# A minibinder against methylated-DNA--protein-cysteine methyltransferase

The starting design was a 66-residue minibinder that laid two of its three helices against methylated-DNA--protein-cysteine methyltransferase, a DNA repair protein. All structures and binding effects described here were computed, not measured.

Target: MQDVLFFDYLNCPIGVLKITASSEAITSIRFCEIISKRSKFSNPNKITSMAQKQLKEYFNHERTEFSLPLSPQRTPFQQKVWNALESIPYGKVSTYKEVAVMIGNSKAVRAVGNANSKNPITIVIPCHRVIQSNGKLGGYAGGLYRKQWLLKHENPQKIFEN

Starting design: QEPEEYSDDEIAFLAENIRLAVQNLGKAGIARYRRVRRLVKEIGLRNADRVVRALDRTLAEVKAAQ

Structure prediction before any mutation:
Amino acid sequence: MQDVLFFDYLNCPIGVLKITASSEAITSIRFCEIISKRSKFSNPNKITSMAQKQLKEYFNHERTEFSLPLSPQRTPFQQKVWNALESIPYGKVSTYKEVAVMIGNSKAVRAVGNANSKNPITIVIPCHRVIQSNGKLGGYAGGLYRKQWLLKHENPQKIFEN
Amino acid sequence: QEPEEYSDDEIAFLAENIRLAVQNLGKAGIARYRRVRRLVKEIGLRNADRVVRALDRTLAEVKAAQ
């Protein structure tokens, strides 16, 4: 099997998402500033199309859980953290400390934050659902305004602040 | 040597992104418009002026509808 990377772009209310996949799984979903100026606008496959459809449904309040094959590049520690993130339900949050407890290492709060910030598949692996123990947002690779938007999108009754 | 251009489809895609950002993000949406406008000029597109005018027209349309 050749390692051909397929990709497509999706407009969403909080920016442009670039979706990248192998022939079998999503490898990356990231915010980007502008589209590529290369000759190809996209090079999609069925995996990128599935992700595009499910992300559209998510933003339209038609989907709360994703059903996508994922293959992010990960260390064993990142795998533990990102698996724990996937267990945080739509509209709910966890703290960095709670995630550290979930992965069996209550002292690893800073390392959990670092792994959270390196999430290559934003939204689908819900790193935005992790906040500080004091209720403040903490960080987000896509910018705190996007994190705040996503949390409000999932639970309009709850207010999060920096 | 020929500099790159954005196609009509790419211009429409980017203009729609600016519309969504301004509609949904308030001040952060305006900041995104300004940043994208700057980047379009900086990356050396042959049709950068056309792209910028499309973005500017889109912003004006969103503000008029609010």

On binder helix 1, F13 nestled among target Y9, L10, N11, V16, I35 and F41, while N17 hydrogen-bonded to target N11. Helix 2 ran past target loop residues E33 and I34, and the binder's N-terminal loop reached target I35 and K37.

Each trial made swaps in the binder and was compared with the parent, the best design up to that point.

## Trial 1: N17D+L25H

N17D+L25H was predicted to be very detrimental to binding relative to the parent. Binder N17 had hydrogen-bonded to target N11 and the G15 backbone, and binder L25 had touched target I14, Y145 and W149. The variant could not be placed reliably, perhaps because aspartate lacks the amide's hydrogen-bond donor, or because histidine is less hydrophobic than leucine.

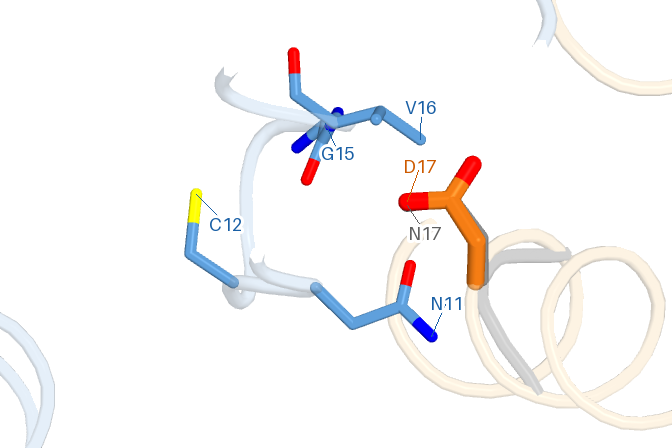
N17D overlaid on the parent's pose, with the old side chain gray, the new one orange, and target N11, C12, G15 and V16 blue. These views use one predicted model apiece and draw its polar contacts as dashes; the text counts only contacts that most of the models share.

## Trial 2: D9F+E16P+N24S+V36S

With D9F+E16P+N24S+V36S, predicted affinity fell sharply, and no dependable pose emerged. Binder D9 and E16 had only grazed the target, whereas N24 and V36 had rested on target P13 and I34, respectively. Proline may have disrupted helix 1, although the smaller serines could also have cost packing.

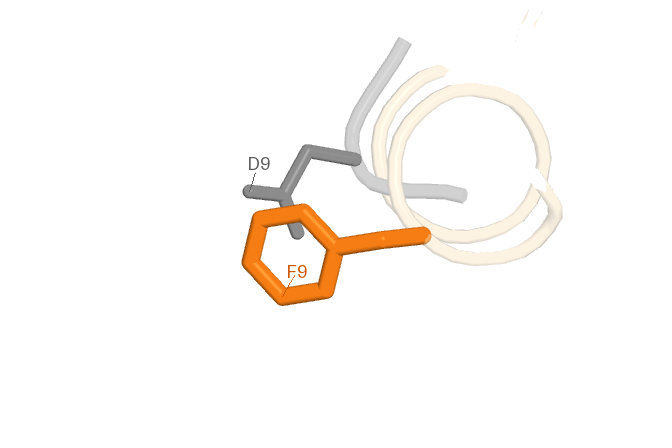
D9F overlaid on the parent's pose, with no target residue near enough to draw.

## Trial 3: E10F

In modelled binding, E10F made the binder far inferior to the parent. Binder E10, on helix 1, had lain against target I35 and F41, and the variant's placement was uncertain. Despite those hydrophobic neighbors, a rigid ring may have fitted poorly, or the charge may have mattered.

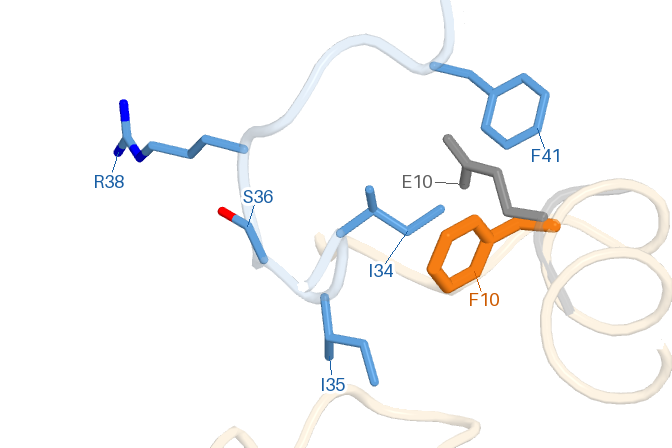
E10F with target I34, I35, S36, R38 and F41.

## Trial 4: A21M

The A21M variant was predicted to be a stronger binder and became the parent. On helix 1, alanine had scarcely reached target P13, but methionine extended onto target I14 and G15. Its longer nonpolar chain plausibly filled unused space over this loop.

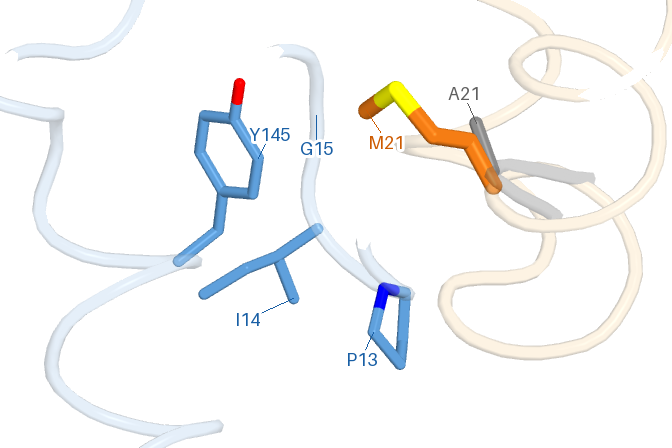
A21M with target P13, I14, G15 and Y145.

## Trial 5: L25F+I43L

L25F+I43L was computed to be very harmful to binding. Binder F25 still met target I14, Y145 and W149, and binder L43 still met target I34, so these contacts did not explain the drop. Elsewhere, binder E4 and N17 lost packing against target K37 and N11, respectively, suggesting an altered fit.

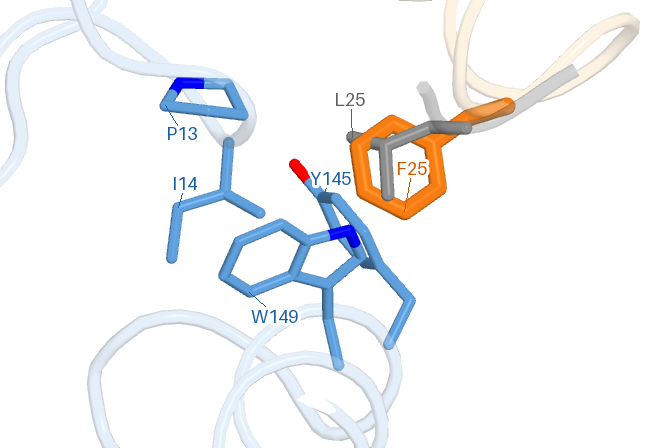
L25F with target P13, I14, Y145 and W149.

## Trial 6: R32H+K63L

R32H+K63L raised the computed affinity, and both swaps were kept. On helix 2, binder R32 had formed a salt bridge with target E33 and a hydrogen bond to the target C32 backbone, but sat near target R146. Histidine retained only packing against E33, so relief of repulsion between the arginines may have outweighed the lost bonds. Binder position 63, on helix 3, made no lasting contact before or after, though neither swap was tested alone.

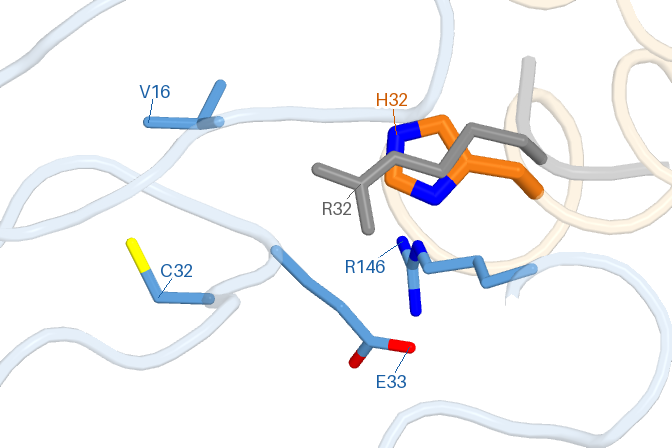
R32H with target V16, C32, E33 and R146.

## Trial 7: L14G+N17L+M21Q

L14G+N17L+M21Q left predicted binding much poorer than the parent's, with no trustworthy pose. Glycine removed the side chain that had covered target I35, leucine could not reproduce the hydrogen bonds to target N11 and G15, and glutamine made the partner of target I14 polar. Any of these could have hurt.

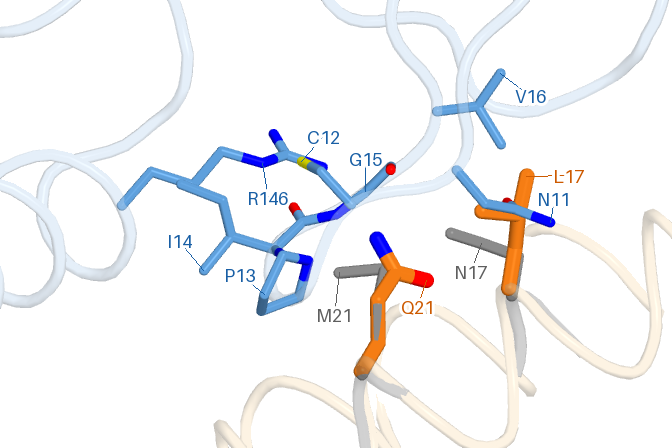
N17L and M21Q overlaid on the parent's pose, with target N11, C12, P13, I14, G15, V16 and R146.

## Trial 8: M21I+N24E+L45Y

The M21I+N24E+L45Y variant was modelled as a far weaker binder and could not be positioned with confidence. Binder M21 and N24 had covered the target loop from P13 to G15, while binder L45 had just brushed target K37. Branched isoleucine or charged glutamate may have suited that largely nonpolar loop poorly.

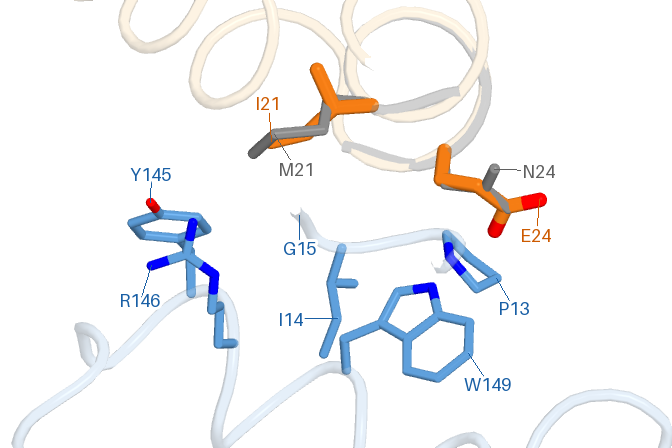
M21I and N24E overlaid on the parent's pose, with target P13, I14, G15, Y145, R146 and W149.

## Trial 9: P3V+L20D+I43H

P3V+L20D+I43H was predicted to be highly unfavorable for binding. Binder L20 had leaned on target N11, and binder I43 on target I34, but their polar replacements only skimmed those residues. Binder position 3 lost its marginal contact with target K37, and binder L14 came away from target I35. Looser packing was a plausible cause.

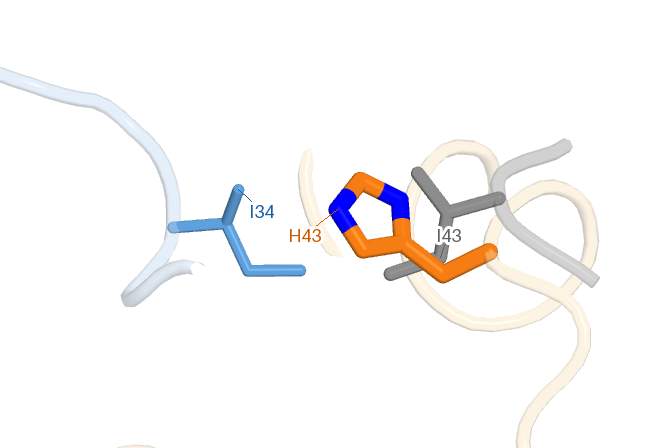
I43H with target I34.

## Trial 10: F13W+M21L

With F13W+M21L, expected affinity dropped steeply, and the pose was unresolved. Tryptophan may have been too bulky for the site around target V16, I35 and F41 that binder F13 had occupied. Leucine might also have lacked methionine's reach toward target I14 and G15.

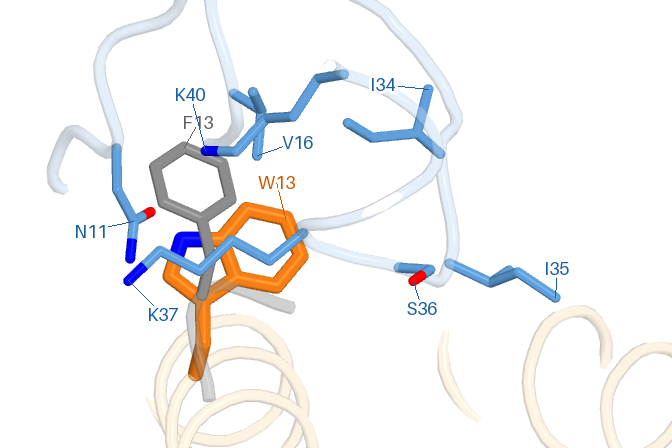
F13W with target N11, V16, I34, I35, S36, K37 and K40.

## Trial 11: L14M+N24H+A28E

In computed binding, L14M+N24H+A28E made the binder superior to the parent, and all three swaps were carried forward. Binder L14 had touched target I35, whereas M14 spanned both I34 and I35. Binder H24 and E28 kept their predecessors' partners, target P13 and Y145. Elsewhere, the binder E5 backbone gained a hydrogen bond to target K37, while binder I43 loosened from target I34. Methionine's wider coverage may have helped, but its share was not isolated.

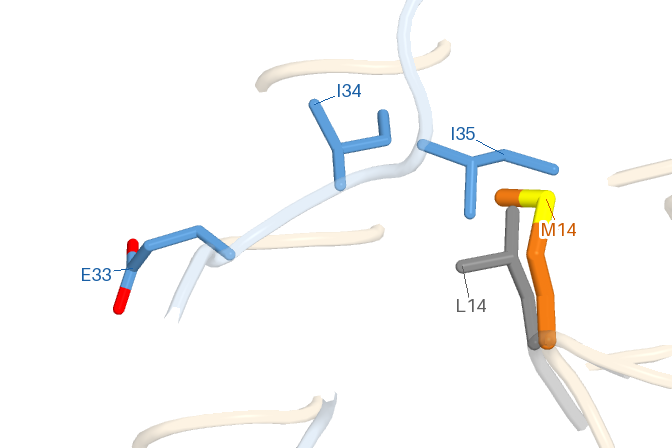
L14M with target E33, I34 and I35.

## Trial 12: F13K+R35K

The F13K+R35K variant was predicted to bind far more weakly, without a credible pose. Lysine could in principle have preserved binder R35's salt bridge to target E33. The likelier problem was exchanging binder F13's ring for a charge among target V16, I35 and F41.

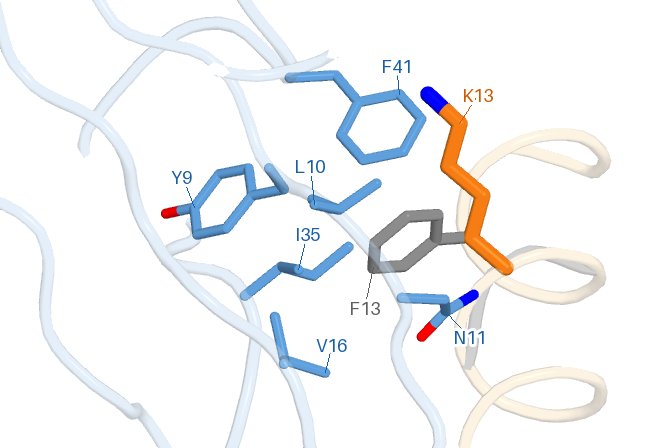
F13K overlaid on the parent's pose, with target Y9, L10, N11, V16, I35 and F41.

## Trial 13: Y6F+H24K

Y6F+H24K was modelled as very damaging to binding. Binder Y6 had lain along target I34, I35 and K37, hydrogen-bonding to the I35 backbone. The variant sat differently, with binder F6 on target R38 and F41, and position 24 moved from target P13 to target L5. Losing the tyrosine hydroxyl may have freed the binder's loop, though lysine could also have driven the shift.

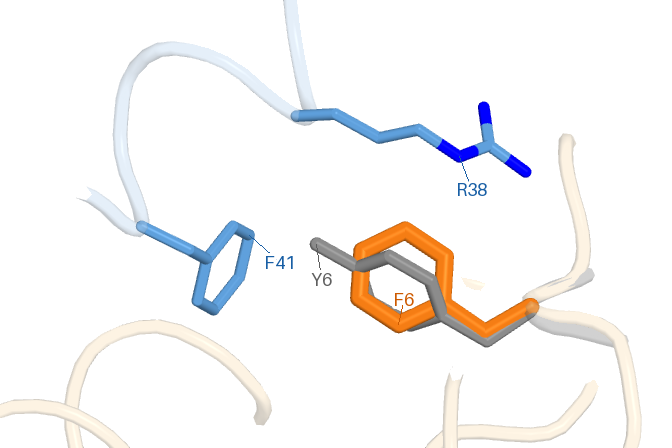
Y6F with the parent overlaid on the new pose, beside target R38 and F41.

## Trial 14: E5D+H24R+L25M

E5D+H24R+L25M greatly lowered the modelled affinity. In the parent, the binder E5 backbone had bonded to target K37, binder H24 had covered target P13, and binder L25 had met target I14, Y145 and W149. With no reliable structure for the variant, the contacts could not identify the cause.

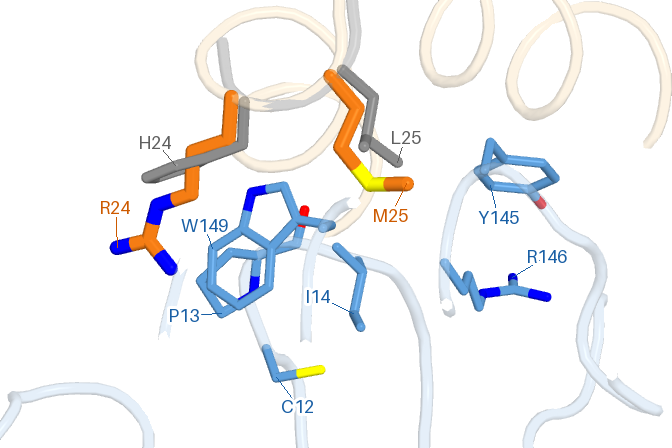
L25M and H24R overlaid on the parent's pose, with target C12, P13, I14, Y145, R146 and W149.

## Trial 15: E4D+E5L+K41R+I43M

E4D+E5L+K41R+I43M was predicted to improve binding, and the variant became the parent. Binder I43 had hardly touched target I34, whereas M43 settled against target K37, possibly along the lysine's hydrocarbon stem. Binder position 5 kept its backbone bond to that lysine, positions 4 and 41 still had no stable contact, and binder H32 gained a hydrogen bond to target E33. Credit belonged to the four swaps as a group.

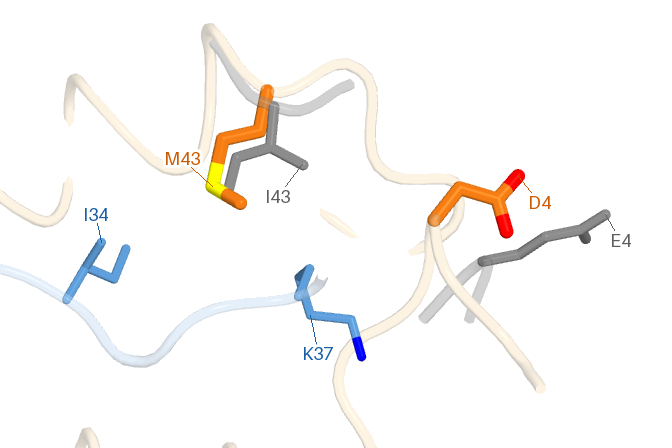
I43M and E4D with target I34 and K37.

## Trial 16: L39V

The L39V variant was computed to be a weaker binder than the parent. On helix 2, leucine had only grazed target E33 and I34, while valine pressed against I34. The closer contact did not explain the loss, but valine's lower helix propensity may have contributed.

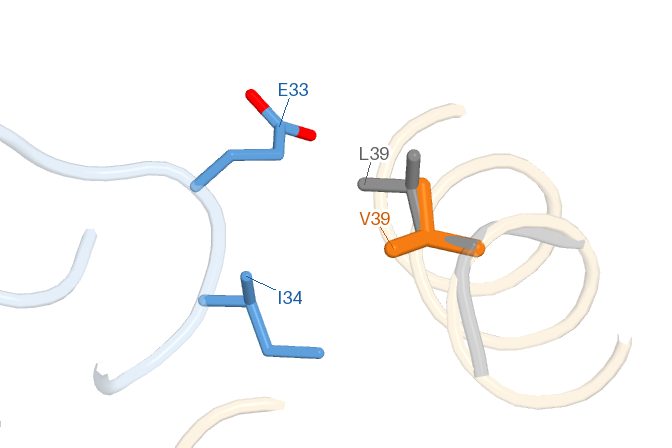
L39V with target E33 and I34.

## Trial 17: L25D

L25D was predicted to be severely detrimental to binding, and no convincing pose remained. Leucine had rested against target I14, Y145 and W149. Burying a short, charged side chain on that hydrophobic patch would probably have been costly.

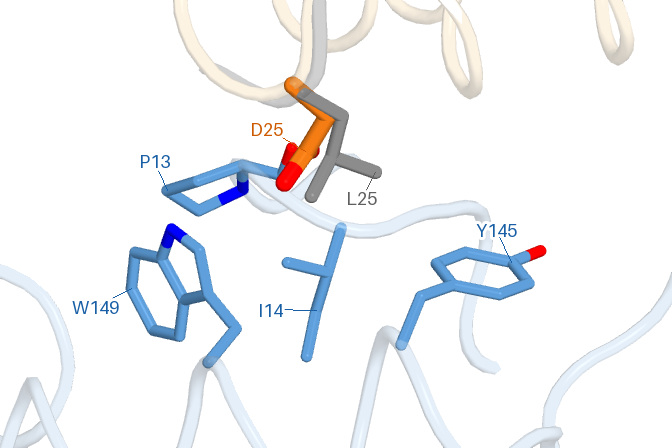
L25D overlaid on the parent's pose, with target P13, I14, Y145 and W149.

## The resulting design

The best design came from trial 15 and was predicted to bind far better than the start. It carried E4D+E5L+L14M+A21M+N24H+A28E+R32H+K41R+I43M+K63L.

Final design: QEPDLYSDDEIAFMAENIRLMVQHLGKEGIAHYRRVRRLVREMGLRNADRVVRALDRTLAEVLAAQ

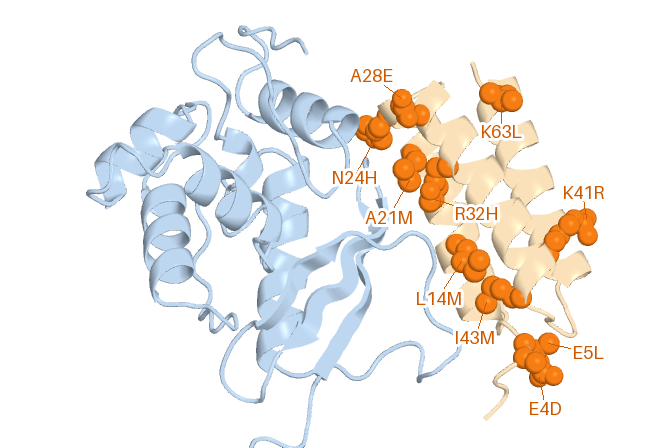
The final complex, with the target pale blue, the binder pale orange, and side chains that differ from the start as orange spheres.

## What this target wants

The predictions favored a largely hydrophobic face on binder helix 1: phenylalanine at 13 against target V16, I35 and F41, methionine at 21 over target I14 and G15, and leucine at 25 against target Y145 and W149. Methionines at binder positions 14 and 43 covered the target loop from I34 to K37, although both arrived alongside other swaps.

Around that face, the favored designs kept polar groups with specific partners. Binder Y6 bonded to the target I35 backbone, N17 to target N11, and R35 to target E33, while binder E10 ended up paired with target K37. Near target R146, histidine appeared preferable to arginine at binder position 32.

Single swaps argued against phenylalanine at binder position 10, aspartate at 25 and valine at 39. Less directly, the predictions for combined swaps discouraged replacing binder Y6, F13 or N17, putting proline within helix 1, or placing charged residues at 20 or 24.